# Side-chain changes in a nanobody designed against a bacterial ankyrin repeat domain-containing protein

The target is an ankyrin repeat domain-containing protein from Bacteroidota, and the sequence used may be a single domain of it.

Target sequence: MLQYPPKILMAFGETFEDNEKIQNWLLKNGYPELAALSSAIRGSEEAVKWLIANRFPHLAVLDGAIDNDPKAYAWLKKNDMDFLITFAEACNNKLPALKLLAENKLDIFVHLAQKIIKFRDNKTFDYHKIHF

Starting nanobody sequence: QVQLQESGGGLVEAGGSLRLSCLGSGLTDIINHMGWFRQAPGKEREFVASIRLSTGATNYADSVKGRFTISRDNAKNTVYLQMSSLKPEDTAVYYCAGEIRKTVTVWGQGTQVTVSS

This is the structural model for those sequences.
């Protein structure tokens, strides 16, 4: 995730505000994996399957870690993906992870984590099946 | 396989209090959202309250805000619903629910709450 331009990461963040136009733009403009990751975080199992099938298993596992799945964290640790561990912890509102991102001048990822926290904290089991 | 078991239902007078418990067993590590729903006779099942287990964030139906409190004990794999200022319209079967990785909602068997006037 560190490789994406800041403007693309900002667009990815906007997808958590129910911005279907930005979601579709990411999908059509060379960032289908970020569109799929957004859909997965927002509840789409189809998007998780797409990430795995299209060589983005680390993003599918990141979504699992954002769901606080211990097996997802174990997989990331085994594969030396410390940034994704920190980002997933930040998305679970872990203050040490949020501070670590801010201290390393990764404020864009603090912003992304805060959008994901807001989305996931307000979930009420009314799952709109978000199509990818 | 995840199983959810509710307890703590019963008969209570209007204005009274009850505490429901929902015990999870099995592969509960894959559940990060839990909640309570209720169903009165002849009505559809309706949302009551939910909690995100990793952050503790809560949500409530408008009809129960200020009267009901959802909480968790992650060490015991248990979620609670503290019900106060109970009304006859709160009479229902109360179900615990858990979300498994977007794919399946797991339901408990239900516990009856009856509020007499």
């Amino acid at each position: 995730m560190l490789q994406y331009p800041p403007k693309i990461l900002m667009a990815f963040g906007e997808t958590f505000e129910d911005n279907e136009k930005i979601q579709n733009w990411l999908l059509k403009n060379g960032y289908p994996e970020l569109a799929a990751l957004s859909s997965a975080i927002r509840g789409s199992e189809e998007a998780v399957k797409w990430l795995i099938a299209n060589r983005f298993p680390h993003l599918a596992v990141l979504d699992g870690a954002i769901d606080n799945d211990p097996k997802a964290y174990a997989w990331l640790k085994k594969n030396d993906m410390d940034f994704l561990i920190t980002f997933a912890e930040a998305c679970n509102n872990k203050l040490p992870a949020l501070k670590l991102l801010a201290e390393n001048k990764l404020d864009i990822f603090v912003h992304l984590a805060q959008k994901i926290i807001k989305f996931r904290d307000n979930k009420t089991f009314d799952y709109h099946k978000i199509h990818f | 396989q995840v199983q959810l078991q509710e307890s703590g239902g019963g008969l209570v007078e209007a204005g009274g209090s009850l505490r429901l418990s929902c015990l999870g067993s099995g592969l509960t590590d894959i559940i990060n959202h839990m909640g309570w729903f209720r169903q009165a006779p002849g009505k559809e099942r309706e949302f009551v309250a939910s909690i995100r287990l990793s952050t503790g964030a809560t949500n409530y139906a408008d009809s129960v805000k200020g009267r009901f409190t959802i909480s968790r004990d992650n060490a015991k794999n248990t979620v609670y619903l503290q019900m106060s200022s109970l009304k006859p319209e709160d009479t229902a079967v109360y179900y615990c629910a858990g979300e498994i990785r977007k794919t399946v909602t797991v339901w408990g068997q239900g516990t009856q709450v009856t509020v007499s006037s």

The site spans helices and loops of the target, around Ala40 to Glu45, Asp63 to Pro70, Asn92 and Asn93, and Ile117 to Ile130. Numbering runs sequentially along each chain and follows no antibody scheme. All structures and changes in binding described here are computed, not measured. Each mutant is made from, and compared with, the best design so far, called the parent sequence.

## 1. Binder positions 30, 54 and 103

The first mutant has threonine in place of Ile30 in CDR1, alanine in place of Ser54 in CDR2 and histidine in place of Thr103 in CDR3. Ile30 has no consistent partner, Ser54 touches target Asn68 and hydrogen-bonds to target Asn92, and Thr103 rests against target Glu45.

The result is a far better predicted binder and becomes the parent sequence. Thr30 meets target Pro70, Ala54 makes little contact, and His103 adds a hydrogen bond to the backbone of target Gly43. Binder Asn32, Arg101 and Lys102 gain hydrogen bonds to target Asp67 or Asn68. Better seating of CDR1 and CDR3 may explain the gain, but no single change can be credited.

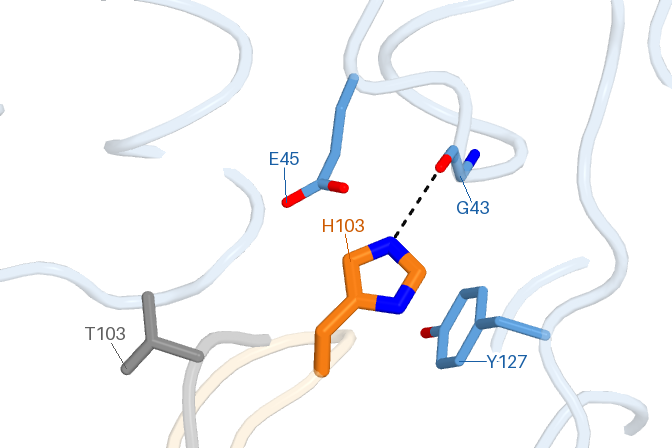
Histidine (orange) in place of Thr103 (gray) near target Gly43, Glu45 and Tyr127 (blue), with the old binder laid onto the new pose. Only one of the repeated predictions is pictured each time, with dashes for its possible hydrogen bonds; the text follows the consensus of the predictions, so the two can differ.

## 2. Binder positions 29, 32 and 52

This mutant carries tyrosine in place of Asp29, serine in place of Asn32 and tyrosine in place of Arg52. The Asp29 backbone hydrogen-bonds to target Asn68, and Asn32 to target Asp67. Arg52 forms a salt bridge with target Asp121 and bonds to the target backbone at Cys91 and Ile117.

It is a poorer predicted binder. Tyr52 hydrogen-bonds to target Arg120, but Tyr29 and Ser32 only graze the surface, so the new bond probably fails to repay the polar contacts lost.

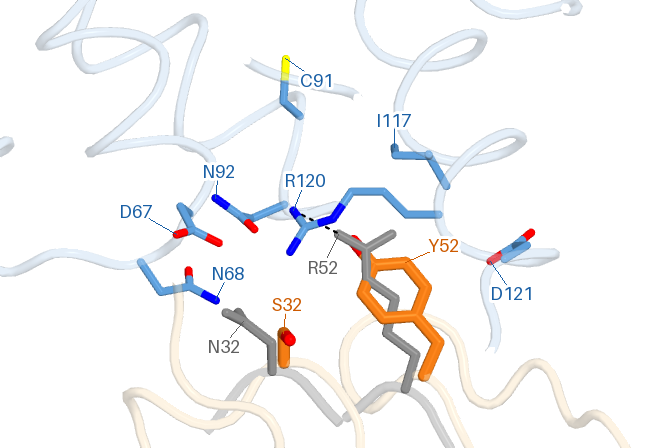
Tyrosine in place of Arg52 and serine in place of Asn32, with target Asp67, Asn68, Arg120 and Asp121.

## 3. Binder positions 29, 35 and 55

Tyrosine in place of Asp29 now accompanies phenylalanine in place of Gly35 and tyrosine in place of Thr55. Asp29 bonds through its backbone to target Asn68, Gly35 lies just within reach of target Phe125, and Thr55 touches target Asn93 and hydrogen-bonds to target Asp121.

The combination is a far poorer predicted binder, with no reliable placement on the target. Three added rings may crowd the interface, though their effects cannot be separated.

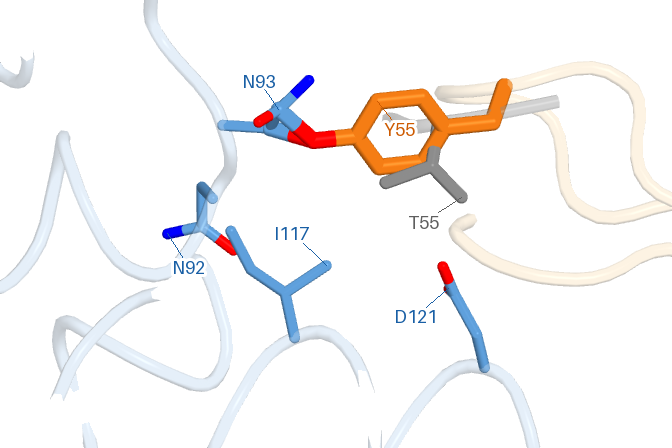
Tyrosine in place of Thr55, with target Asn92, Asn93, Ile117 and Asp121.

## 4. Binder position 105

The only change is tyrosine in place of Thr105, a CDR3 residue lying against target Phe125.

This mutant is a poorer predicted binder. Tyr105 keeps that contact, reaches target Ile130 and bonds to the backbone of target Asp126, while binder Ala97 loses its contact with target Phe125. The larger ring may disturb the local packing, but the contacts give no clear explanation.

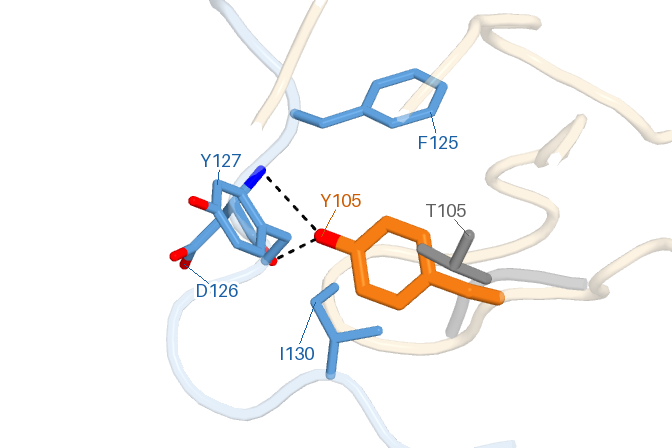
Tyrosine in place of Thr105, with target Phe125, Asp126, Tyr127 and Ile130.

## 5. Binder position 30

Here tyrosine stands in place of Thr30, which rests on target Pro70.

The outcome is a far poorer predicted binder. Tyr30 still meets the proline, but binder Asn32, Arg101 and Lys102 lose the hydrogen bonds they gained in the first mutant. Despite some new contacts elsewhere, bulk here appears to unsettle the fit against target Asp67 and Asn68.

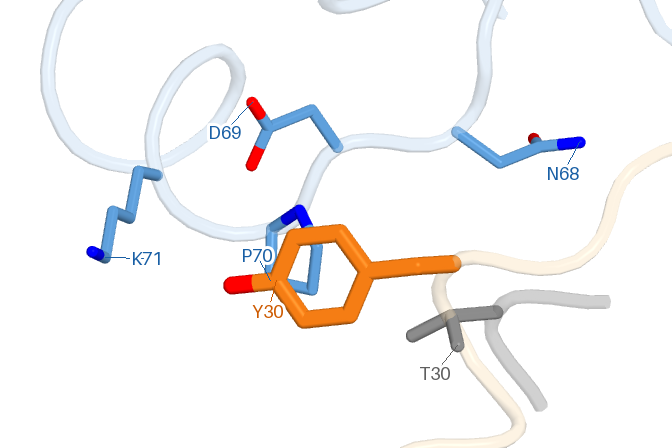
Tyrosine in place of Thr30, with target Asn68, Asp69, Pro70 and Lys71.

## 6. Binder position 98

This mutant has threonine in place of Gly98, a CDR3 residue in marginal contact with target Phe125.

It is a far poorer predicted binder, and no dependable complex emerges. A branched side chain may not fit here, or the loop may need the backbone freedom of glycine.

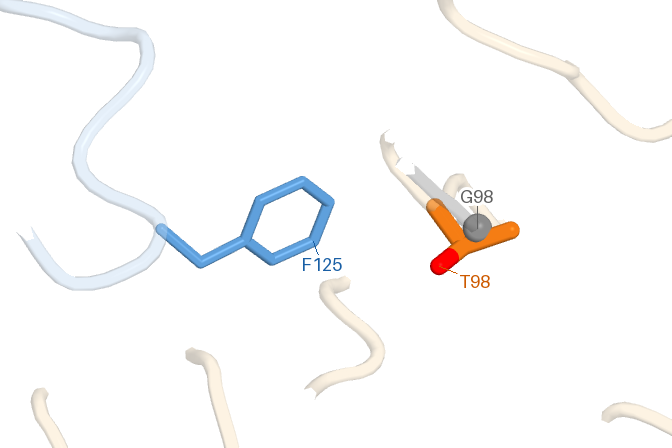
Threonine in place of Gly98, with target Phe125.

## 7. Binder position 98

Serine in place of Gly98 puts a smaller side chain at the same spot on the edge of target Phe125.

This too is a far poorer predicted binder. Ser98 hardly engages the ring, and binder Asn32 and Arg101 lose hydrogen bonds to the target backbone at Asp67 and Asn68. Both substitutions suggest that glycine matters for the shape of the loop.

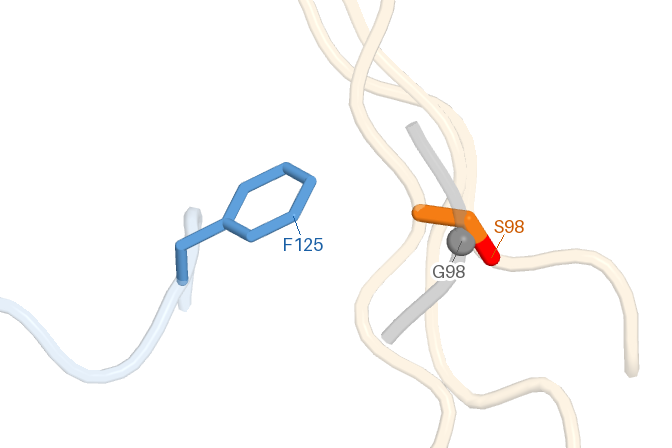
Serine in place of Gly98, with target Phe125.

## 8. Binder positions 30, 50 and 97

The changes are alanine in place of Thr30, glycine in place of Ser50 and aspartate in place of Ala97. Thr30 contacts target Pro70, while Ser50 and Ala97 both lie against target Phe125.

Together they give a far poorer predicted binder. Ala30 has no lasting contact, and although Asp97 forms a salt bridge with target Lys123, binder positions 33, 37, 50 and 97 all lose target Phe125. A charge probably suits the surroundings of this nonpolar ring badly, though the other changes may contribute.

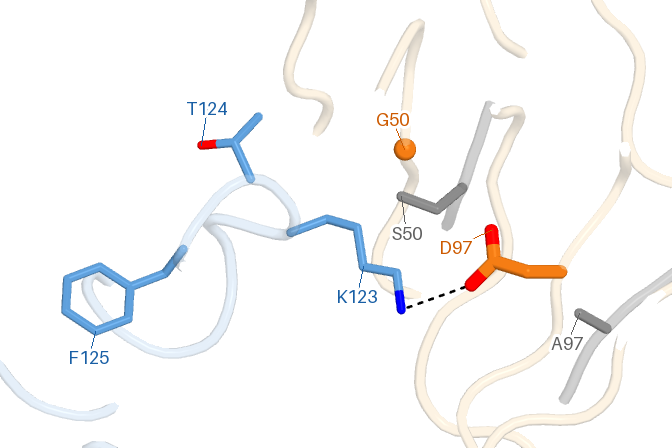
Glycine in place of Ser50 and aspartate in place of Ala97, with target Lys123, Thr124 and Phe125.

## 9. Binder position 54

Leucine is introduced in place of Ala54, which only brushes target Asn92 and Asn93.

The mutant is a far poorer predicted binder. Leu54 settles against target Asn92, but binder Thr30, His33 and Thr55 lose contacts with target Pro70, Arg120 and Asn93, respectively. A large nonpolar group on this polar patch may displace its neighbours.

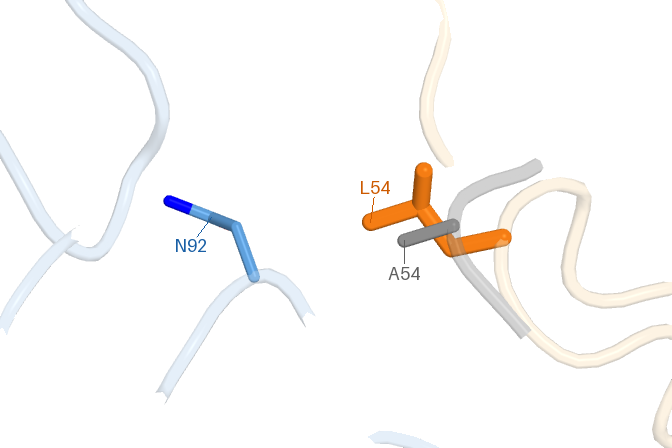
Leucine in place of Ala54, with target Asn92.

## 10. Binder position 54

Isoleucine in place of Ala54 alters the same light contact with target Asn92 and Asn93.

Relative to the parent sequence, this is a poorer predicted binder. Ile54 also meets target Asn92, while binder Thr30 leaves target Pro70 and binder Arg101 loses its bond to target Asn68. Again, added bulk seems to cost contacts elsewhere.

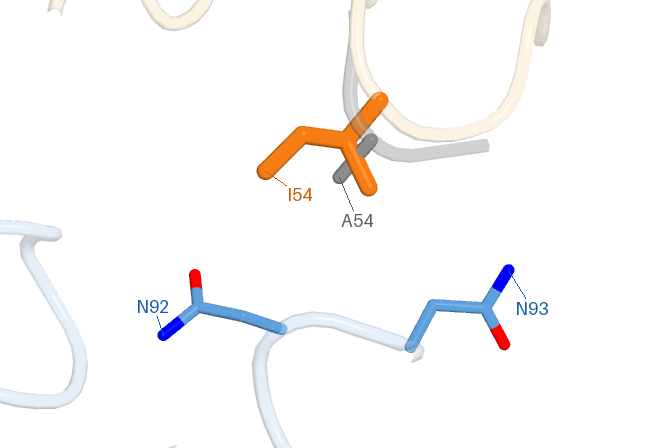
Isoleucine in place of Ala54, with target Asn92 and Asn93.

## 11. Binder position 59

This mutant has serine in place of Asn59, a CDR2 residue that hydrogen-bonds to the backbone of target Asp121.

The change yields a poorer predicted binder. Ser59 makes only glancing contact with target Thr124 and is probably too short to preserve the bond.

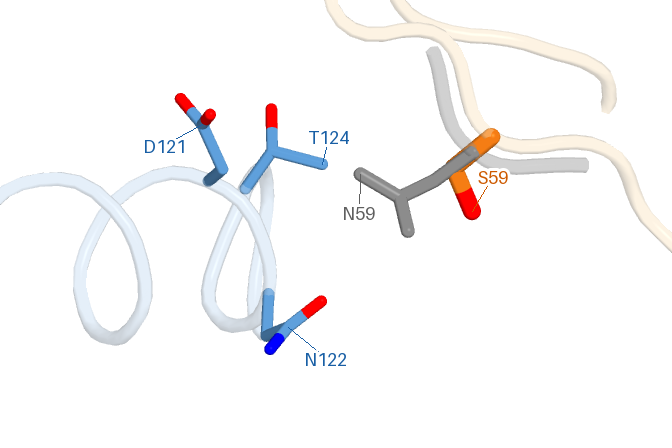
Serine in place of Asn59, with target Asp121, Asn122 and Thr124.

## 12. Binder positions 30, 54 and 99

Glutamate in place of Thr30 is combined with phenylalanine in place of Ala54 and aspartate in place of Glu99. Thr30 contacts target Pro70, Ala54 skims target Asn92 and Asn93, and Glu99 lies along target Phe125.

The mutant is a far poorer predicted binder whose position on the target is uncertain. That agrees with the earlier effects of larger residues at 30 and 54, but leaves the role of Asp99 open.

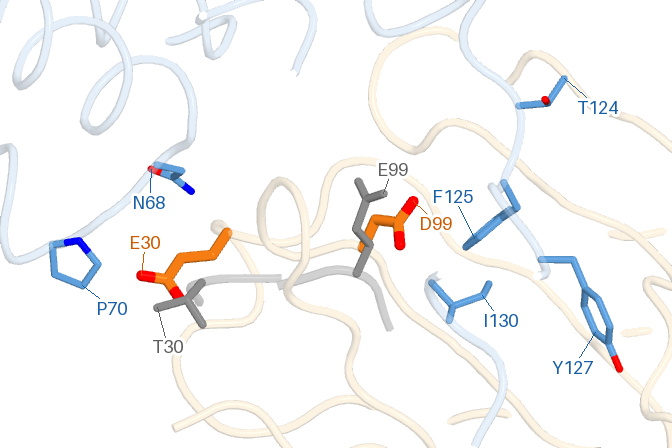
Aspartate in place of Glu99 and glutamate in place of Thr30, with target Asn68, Pro70, Phe125 and Tyr127.

## 13. Binder positions 29, 52 and 57

This mutant carries glutamate in place of Asp29, lysine in place of Arg52 and tyrosine in place of Ala57. The Asp29 backbone bonds to target Asn68, while Arg52 and Ala57 both touch target Asp121, the arginine also bonding to the target backbone.

It is a far poorer predicted binder, and it sits differently on the target. Lys52 touches target Asp121 without the salt bridge or backbone bonds, and Glu29 and Tyr57 find no stable partner. Lysine may be unable to reproduce arginine's hydrogen bonding, or the tyrosine may lack room.

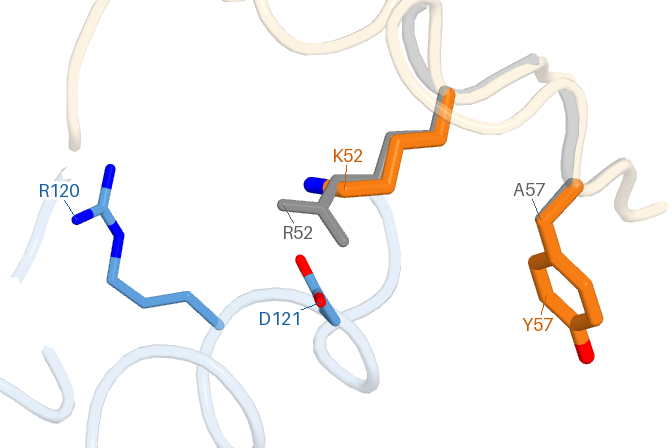
Lysine in place of Arg52 and tyrosine in place of Ala57 near target Arg120 and Asp121, with the old binder laid onto the new pose.

## 14. Binder position 33

The single change is methionine in place of His33, a CDR1 residue that hydrogen-bonds to the backbone of target Arg120 and touches target Phe125.

This mutant is a far better predicted binder and becomes the parent sequence. Met33 lies against target Thr124 and Phe125, and binder Phe47 now reaches that ring too. Binder Arg52 gives up its salt bridge with target Asp121 and bonds to the backbone of target Arg120. A flexible, nonpolar side chain probably fits around the ring better than the polar histidine.

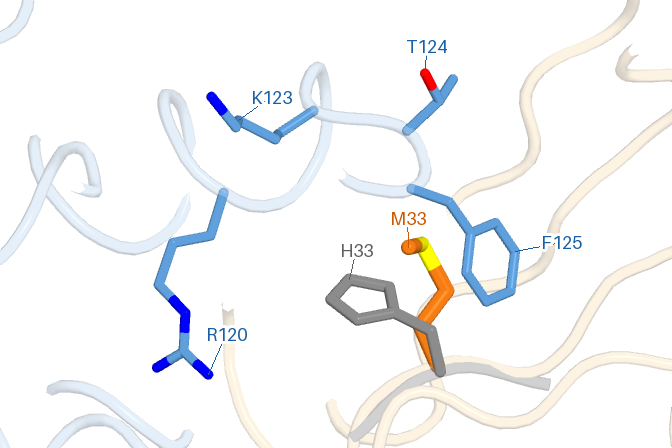
Methionine in place of His33, with target Arg120, Lys123, Thr124 and Phe125.

## 15. Binder position 33

Lysine now stands in place of Met33, which contacts target Thr124 and Phe125.

The result is a far poorer predicted binder. Lys33 still touches the ring and bonds to the backbone of target Lys123, but binder Asp29 and Asn32 lose hydrogen bonds and binder Arg52 returns to its salt bridge. Since lysine is also long and flexible, its charge is the likely problem.

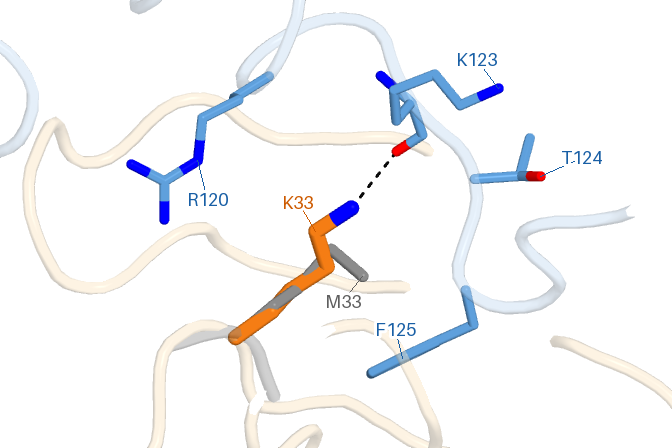
Lysine in place of Met33, with target Arg120, Lys123, Thr124 and Phe125.

## 16. Binder positions 30, 32 and 102

The changes are asparagine in place of Thr30, glycine in place of Asn32 and serine in place of Lys102. Thr30 touches target Pro70, and Asn32 hydrogen-bonds to target Asp67. Lys102 lies against target Ile41, Gly43 and Asp67 and forms a salt bridge with target Asp63.

This is a far poorer predicted binder, with no trustworthy model of the complex. Removing side chains that serve the target's acidic patch is a plausible cause.

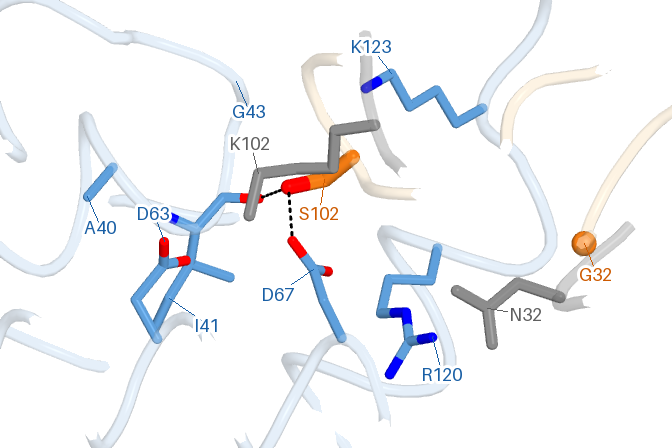
Serine in place of Lys102 and glycine in place of Asn32, with target Ile41, Gly43, Asp63 and Asp67.

## 17. Binder positions 29, 32 and 99

This mutant has tyrosine in place of Asp29, lysine in place of Asn32 and arginine in place of Glu99. Asp29 and Asn32 bond to target Asn68 and Asp67, respectively. Glu99 touches target Phe125 and sits near the like charge of target Asp67.

It is a far poorer predicted binder and cannot be placed with confidence. Although positive charges might be expected to suit the aspartate, the longer side chains may disrupt the existing bonds and packing.

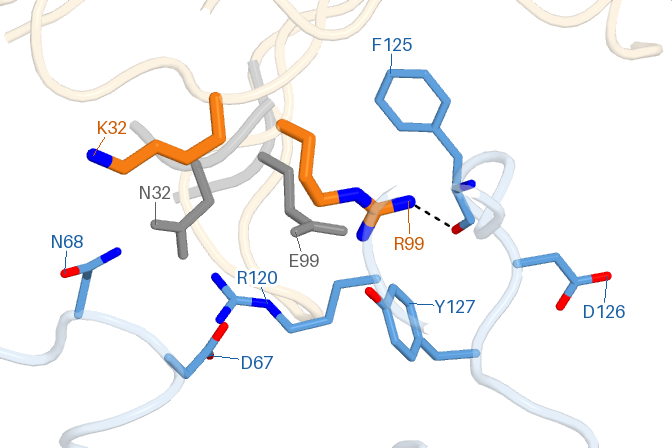
Arginine in place of Glu99 and lysine in place of Asn32, with target Asp67, Asn68, Arg120 and Phe125.

## 18. Binder positions 35, 97 and 105

Leucine in place of Gly35 comes with proline in place of Ala97 and valine in place of Thr105. All three original residues border target Phe125, the glycine only faintly.

The combination is a far poorer predicted binder. Leu35 meets the ring, but Pro97 loses it, Val105 contacts target Ile130 instead, and binder Met33 and Phe47 leave target Thr124. The shape of this pocket appears to matter as well as its nonpolar character.

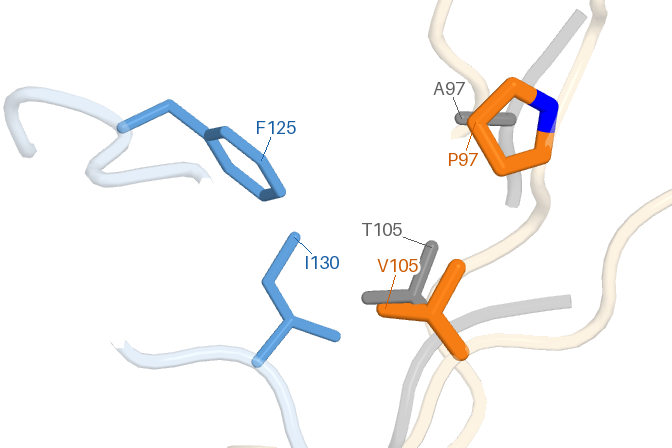
Valine in place of Thr105 and proline in place of Ala97, with target Phe125 and Ile130.

## The best design and what the predictions favor

Mutant 14 is the best design overall, carrying Thr30, Met33, Ala54 and His103. It is a far better predicted binder than the starting nanobody, and its interface is modelled with confidence.

Final sequence: QVQLQESGGGLVEAGGSLRLSCLGSGLTDTINMMGWFRQAPGKEREFVASIRLATGATNYADSVKGRFTISRDNAKNTVYLQMSSLKPEDTAVYYCAGEIRKHVTVWGQGTQVTVSS

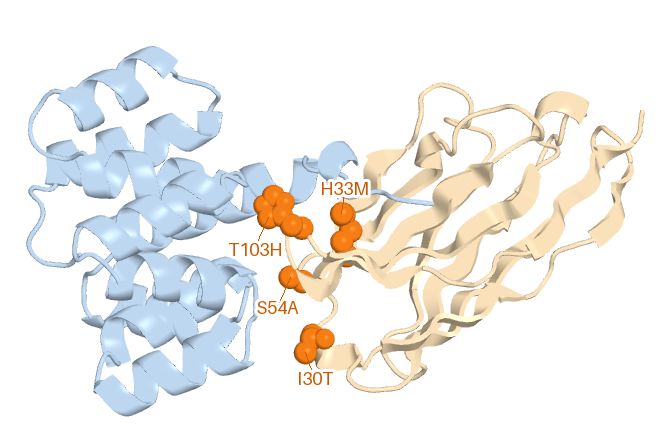
The final complex, with the target in pale blue, the binder in pale orange and the side chains that differ from the start as orange spheres.

The predictions favor a close-fitting pocket around target Phe125, lined by binder Met33, Phe37, Phe47, Ser50, Ala97, Glu99 and Thr105. Position 33 does best with flexible, nonpolar methionine, and position 98 with glycine.

Around that pocket they favor well-placed polar groups. Binder Asn32, Arg101 and Lys102 serve target Asp63, Asp67 and Asp69, with binder Thr30 on target Pro70 and binder His103 by target Gly43 and Glu45. Binder Arg52, Thr55 and Asn59 hydrogen-bond along target Arg120 to Lys123, beside a small residue at binder position 54.

The changes to avoid are bulk at binder positions 30, 54 and 105, a side chain at 98, a positive charge at 33 and a shorter residue at 59. A new local contact is generally not favored when it costs the packing around target Phe125 or the hydrogen bonds to target Asp67 and Asn68.